The site on this target, a DUF2059 domain-containing protein from Winogradskyella, mixes aromatic and aliphatic side chains with glutamines and acidic residues. A binder has to cover the oily surface while accommodating the polar groups, which are costly to strip of water. The starting design is a 93-residue helical minibinder that meets the site mainly through helices 4 and 1. All structures and binding effects here come from computation, not experiment.

Target: MKKLLALLLIVPFLSFGQVSEDEKKDIETYALKMCGCFNNILNELHPKAIKAINILATEGQQKMEQYITKVLQEESDAEQQAFMKSFQVMQEPAFGARIENCDTSSIQDKALKRRFDNPKTEAHKYLMNYLSSEDSCKVLKVFYDMGTSQN

Starting design and first baseline: MEDLKKFLKTLNESLEELAEESDDEEDKKILEEIYKGFKKLVEEGASEEEYEKFIEKALEMIKGLKDNMLGQIAVILLAALYIAIRVRRIQKK

Computed backbone of the complex, before any changes:
């Protein structure tokens, strides 16, 4: 069958640079698990502390300062203390270890993970696009953008 | 300033652990340069403005990390410290 022969020749080229439909599904599964796990960790923190970091990352220092000034002026002492505590918690080694565990527990395929961790690959571009479009991943995507160079 | 020193001690412990766990020598060097920079600022009694400038530099340095997870953790550490310093400056008014 001449159509079958043409398919066999195309398949090797797709494996080198393209992301297969099965690989896309694994990337999406990794992303949803990672984002869910990450959000569960962040939900233990004061939501206004997370918002302050998001404003810093997406709107800059001046907008972030306006926001935290508002928190310190308008919120109760108890809310302000919880707000401040969140920044301390984020600096603890145990906090980072929980985030690393989210990553390792979300991996479906170690070889694919190495590919999509490399910003030069089509797998990485697929992951970044998916994180941008998935509502549960909005916060994780902000932190990715803040901590990575442009591709 | 005592609360800032506590934040910096905790942050440097986190950065040292990340550097020790890294398998990439270039990533390790970036993380080491950052926590050693903070240690120097503590020893010199640096101003809050000097800390803020160094954190901005450190945020650019971590963009060179190859390990995406290390980069995300480092962003959280540095951004949290940066905001904590801004809060302290506002509370002094």
């Amino acid at each position: 069958m001449k159509k079958l022969l043409a398919l066999l020749l195309i398949v090797p080229f797709l494996s080198f640079g393209q992301v297969s439909e099965d690989e896309k599904k694994d990337i999406e599964t990794y992303a949803l698990k990672m984002c869910g796990c990450f959000n569960n960790i962040l939900n233990e923190l004061h939501p206004k502390a997370i918002k302050a970091i998001n404003i810093l990352a997406t709107e800059g220092q001046q907008k972030m300062e306006q926001y935290i000034t508002k928190v310190l002026q308008e919120e109760s002492d108890a809310e302000q203390q919880a707000f401040m505590k969140s920044f301390q918690v984020m600096q603890e080694p145990a906090f980072g270890a929980r985030i690393e565990n989210c990553d390792t527990s979300s991996i479906q395929d170690k070889a694919l993970k190495r590919r999509f961790d490399n910003p030069k690959t089509e797998a990485h571009k697929y992951l970044m696009n998916y994180l941008s479009s998935e509502d549960s991943c909005k916060v994780l995507k902000v932190f990715y953008d803040m901590g990575t160079s442009q591709n | 300033m005592e609360d800032l020193k506590k934040f910096l001690k905790t942050l440097n412990e986190s950065l040292e652990e990340l550097a020790e766990e890294s398998d990439d020598e270039e990533d390790k060097k970036i993380l080491e340069e950052i926590y050693k920079g903070f240690k120097k600022l503590v020893e010199e009694g640096a101003s809050e403005e000097e800390y803020e400038k160094f954190i901005e530099k450190a945020l650019e340095m971590i963009k060179g990390l190859k390990d995406n997870m290390l980069g995300q953790i480092a962003v959280i550490l540095l951004a949290a410290l940066y905001i904590a310093i801004r809060v302290r400056r506002i509370q002094k008014k």

Substitutions always refer to the binder. The first candidate makes I76M and L77I in helix 4, where I76 rests against target F38, M90, F95 and F143, and L77 against target Q91. Predicted binding is greatly reduced. M76 keeps the three phenylalanines but loses target M90, while I77 makes a backbone hydrogen bond to target Q91. Flexible methionine may fill this pocket less well than branched isoleucine, though either substitution could be responsible.

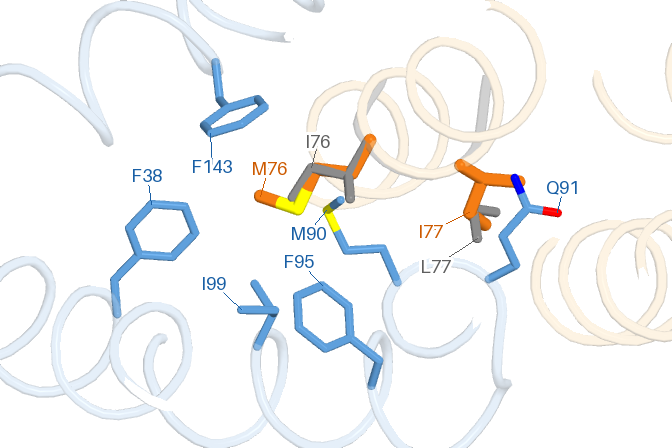
I76M and L77I near target F38, M90, Q91 and F143, with old side chains gray, new ones orange and target residues blue. Each close-up shows one of several predicted models, with close polar atoms joined by dashes; a bond that most other predictions lack is treated as absent in the text.

Next come S14R in helix 1 and K63Q in helix 3. S14 hydrogen-bonds to the backbone of target Q91 and touches P93, while K63 lies against target T148. The modelled interaction gets much weaker. The binder docks differently, with R14 forming a salt bridge to target E65 and Q63 finding no lasting partner. Arginine may be too long for serine's snug position.

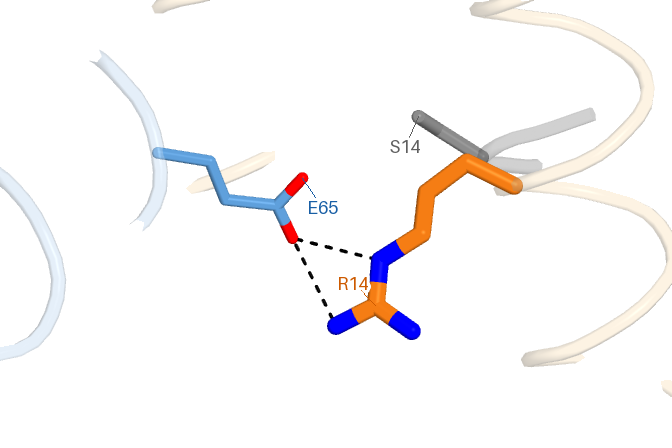
S14R and target E65, with the old binder overlaid on the new pose.

Q72E and I83L alter helix 4, where Q72 hydrogen-bonds to target Y144 and I83 nestles among target A52, I53, L56, M64 and F87. This candidate is inferior by the score. The pose changes, bringing E72 to target L72 and M84, and L83 to target F38, M90, I99 and F143. A carboxylate may be poorly suited to the original, largely nonpolar surroundings of position 72.

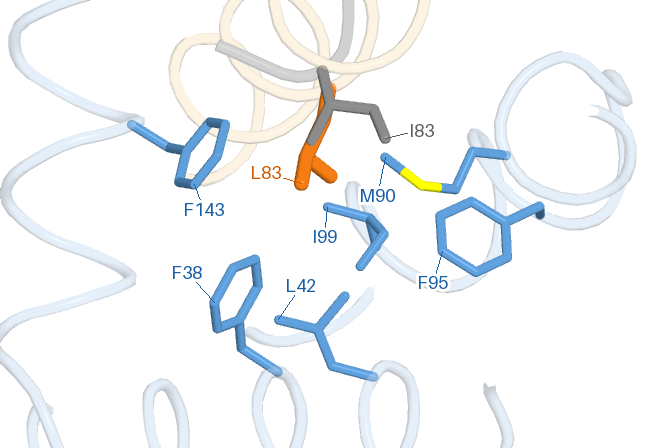
I83L near target F38, M90, I99 and F143, with the old binder overlaid on the new pose.

S14V and K63D revisit the serine at target Q91 and the lysine at target T148. The pair is predicted to be strongly deleterious. No reliable docking emerges, so new contacts cannot be read. Valine lacks serine's hydroxyl and aspartate reverses lysine's charge, and either could matter.

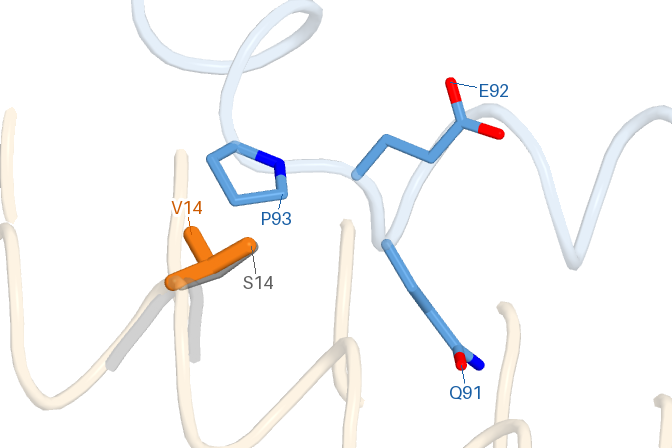
S14V near target Q91, E92 and P93, with the variant overlaid on the earlier pose.

In helix 4, V75L replaces a contact with target M146, and Y82M removes a ring that lies on target L56, Q61 and M64 and hydrogen-bonds to Q61. The candidate is expected to be a much weaker binder. Its placement is uncertain. Leucine might crowd the target, while methionine offers neither tyrosine's flat face nor its hydroxyl.

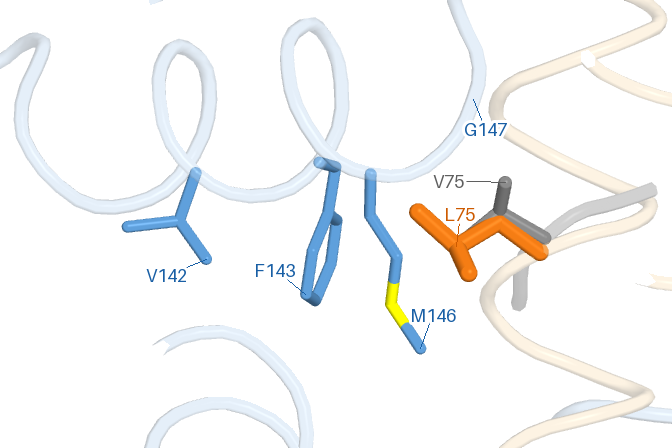
V75L near target V142, F143, M146 and G147, with the variant overlaid on the earlier pose.

E13K changes a helix 1 residue that only grazes target P93, and Q72K replaces the partner of target Y144. Predicted binding is sharply reduced. The model settles on no dependable arrangement. Both charges have now fared poorly at position 72, suggesting a cost for burying charge there, although each came with another substitution.

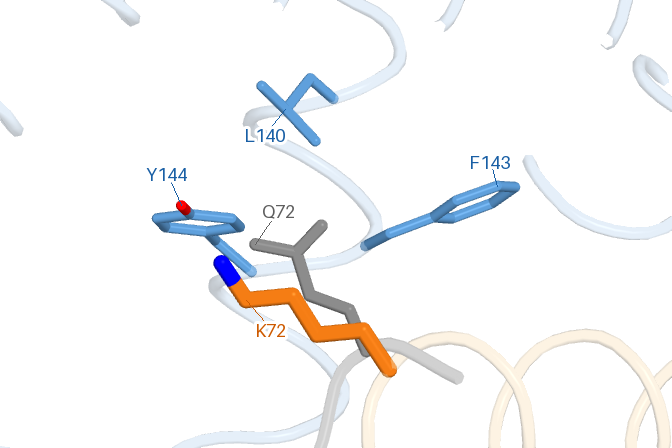
Q72K near target L140, F143 and Y144, with the variant overlaid on the earlier pose.

N68G and Q72L remove two hydrogen-bonding side chains from helix 4, whose partners are the backbone of target D117 and target Y144, respectively. The pair is predicted to be beneficial, and both substitutions enter the baseline. L72 lies against target F38, L140 and F143, while G68 only brushes target Y144 and T148. Burying leucine in this oily patch plausibly outweighs the lost hydrogen bonds, though glycine's share is unknown.

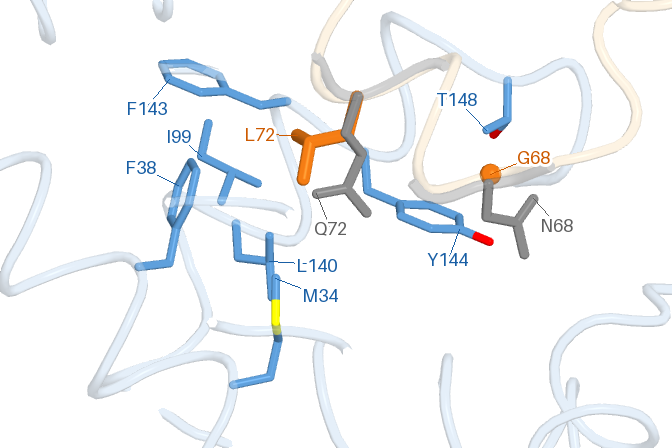
Q72L and N68G near target M34, F38, L140, F143 and Y144.

A80I and L81F enlarge neighbors in helix 4. A80 sits against target F87 and M90, whereas L81 hardly reaches target Q91. The candidate is far inferior to the new baseline by the score. It has no trustworthy pose. Alanine probably lets the helix approach closely, and isoleucine may push it away.

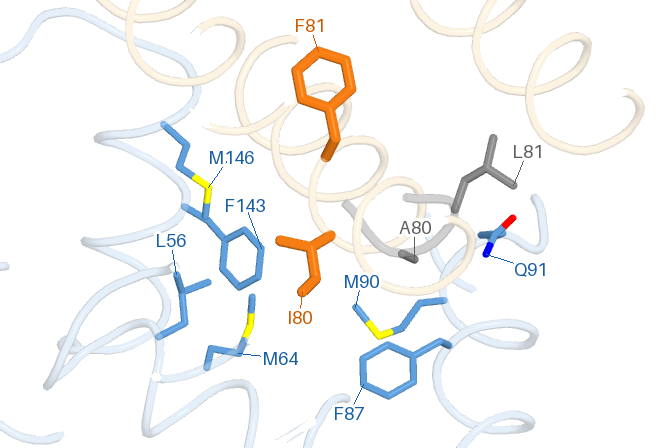
A80I and L81F near target F87, M90 and Q91.

I73M and Q91N follow in helix 4. I73 covers target G96, I99 and E100, while the binder's own Q91 skims target L72 and Q80. The modelled interaction gets much weaker. M73 loses target I99, N91 only grazes target L72, and binder I83 loses target I68. Since binder position 91 is peripheral, poorer packing by the unbranched methionine is the likelier cause.

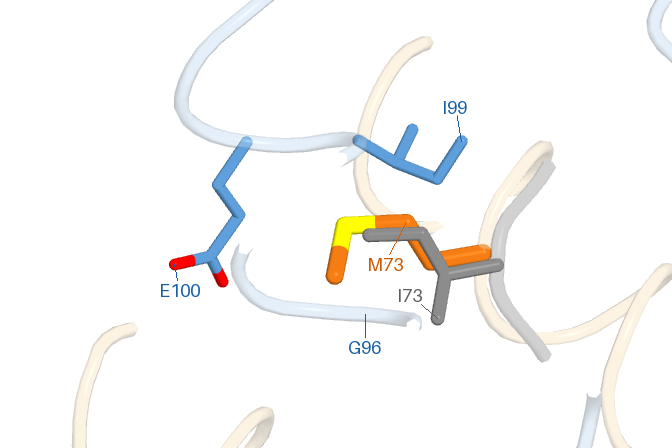
I73M beside target G96, I99 and E100.

M69N and I73K put polar groups in helix 4 where M69 touches target M34 and D103, and I73 spans target G96, I99 and E100. This is expected to be a far weaker binder. N69 hydrogen-bonds to target D103 and K73 forms a salt bridge with target E100, but their contacts with target M34, G96 and I99 vanish. Polar pairings, which compete with water, apparently fail to repay the lost nonpolar burial.

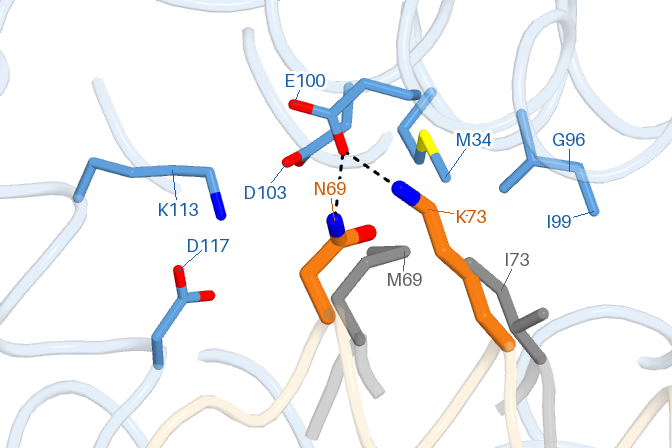
M69N and I73K near target M34, I99, E100 and D103.

M69G removes the side chain touching target M34 and D103, and Y82F deletes the hydroxyl from the ring on target L56, Q61 and M64. Predicted binding is reduced. G69 makes only glancing contacts, and F82 retains just target Q61, without the hydrogen bond. Lost packing at either position could explain this, and a second consecutive glycine may loosen the helix.

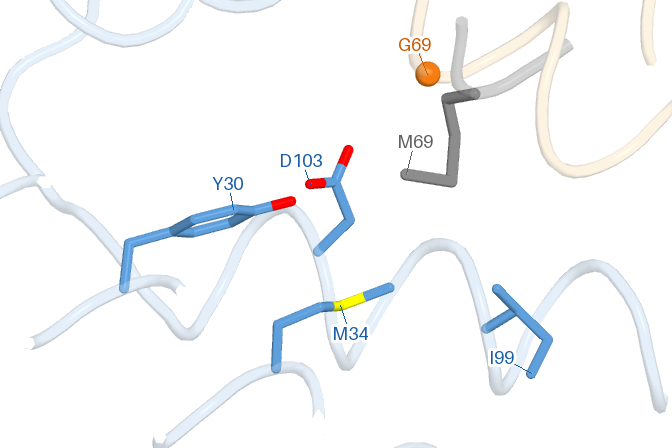
M69G near target Y30, M34, I99 and D103.

L77E and L81K place charges in helix 4 where L77 leans on target Q91 and L81 scarcely meets it. The combination is predicted to be strongly deleterious. K81 gains a hydrogen bond to target Q91, but E77 only skirts target M90, Q91, E92 and G96. A partly buried carboxylate near another acid is probably a poor exchange for leucine.

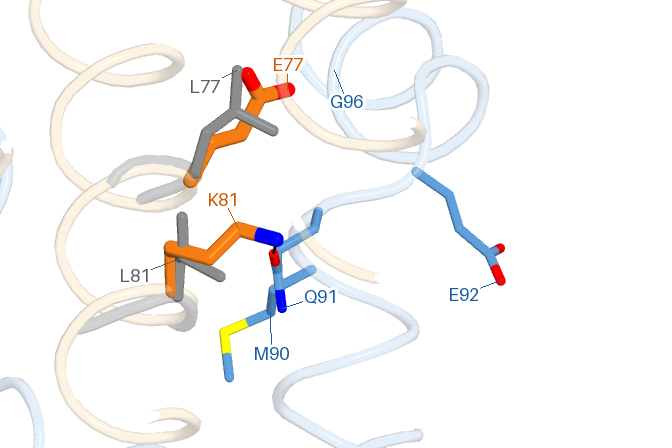
L77E and L81K near target M90, Q91, E92 and G96.

E17V replaces a helix 1 glutamate touching target P93, and I73V shortens the residue on target G96, I99 and E100. Predicted binding is improved, and both substitutions join the baseline. V17 has no persistent contact, while V73 keeps target G96 and I99 and releases E100. Valine preserves the branched, nonpolar packing that methionine and lysine lack. Removing an acid near target E92 and E100 may also help, and the two effects cannot be separated.

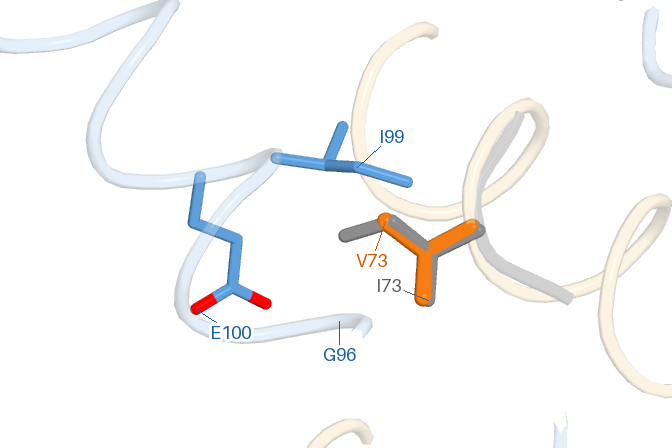
I73V beside target G96, I99 and E100.

L11V shortens a helix 1 contact with target Q91, and I83L reshapes the side chain among target A52, I53, L56, M64, I68 and F87. The pair is predicted to be roughly neutral, so the baseline stays. V11 still meets target Q91, and L83 keeps all but target A52 and L56. This apparent tolerance for leucine suggests that Q72E was the main problem in the earlier candidate containing I83L.

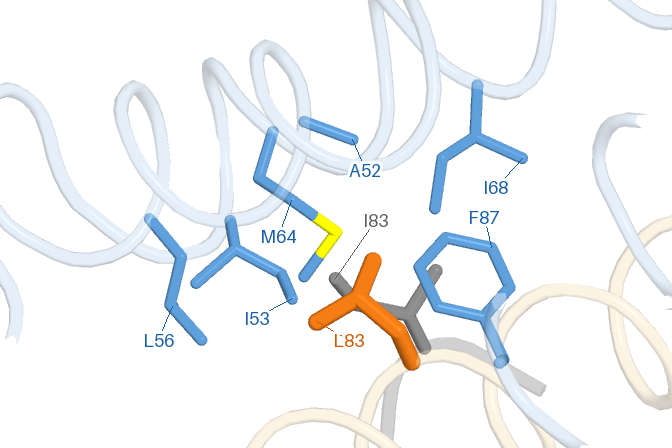
I83L among target A52, I53, L56, M64, I68 and F87.

A79I and V87P alter helix 4, where A79 touches target I53 and M146, and V87 touches target I68, L72 and M84. The modelled interaction gets much weaker. I79 loses target I53, P87 loses target I68, and binder I83 parts from target A52 and L56. Proline cannot donate a backbone hydrogen bond and may distort the helix, while isoleucine may be too bulky for alanine's space.

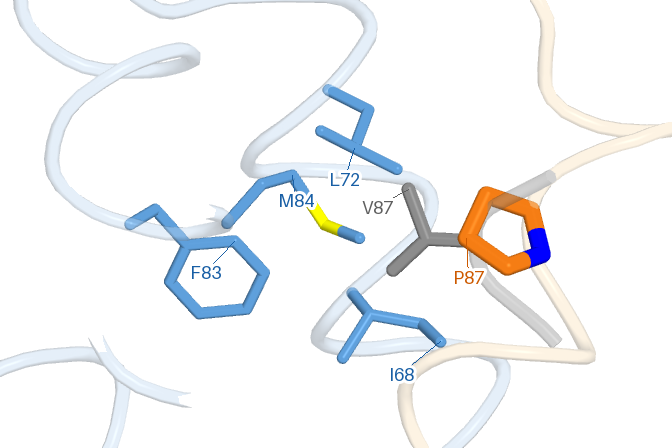
V87P near target I68, L72, F83 and M84.

The best design overall carries E17V, N68G, Q72L and I73V. It is superior to the start by the score, and its interface is predicted with confidence.

Final design: MEDLKKFLKTLNESLEVLAEESDDEEDKKILEEIYKGFKKLVEEGASEEEYEKFIEKALEMIKGLKDGMLGLVAVILLAALYIAIRVRRIQKK

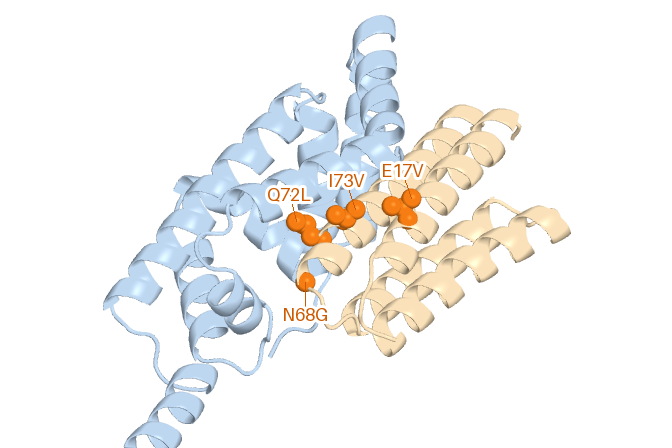
The final complex, with the target pale blue, the binder pale orange and side chains that differ from the start as orange spheres.

The predictions favor an unbroken helix 4 with a closely fitted nonpolar face. Binder L72 and I76 cover the aromatic patch around target F38 and F143, V73 suits target G96 and I99, and M69 reaches target M34. Further along, isoleucine or leucine at binder position 83, together with V87 and I90, covers the surface around target M64, I68 and L72. The best models keep small residues at binder positions 75, 79 and 80, and leucine at 77. They also retain polar links from binder S14 to the backbone of target Q91, binder Y82 to target Q61, and binder R86 to target E65, though the last is never varied.

Because substitutions came in pairs, preferences at single positions remain inferences. With that caution, the predictions argue against charge at binder positions 72, 73 and 77, extra bulk where the helix sits close, proline within it, and trading nonpolar packing for a hydrogen bond or salt bridge.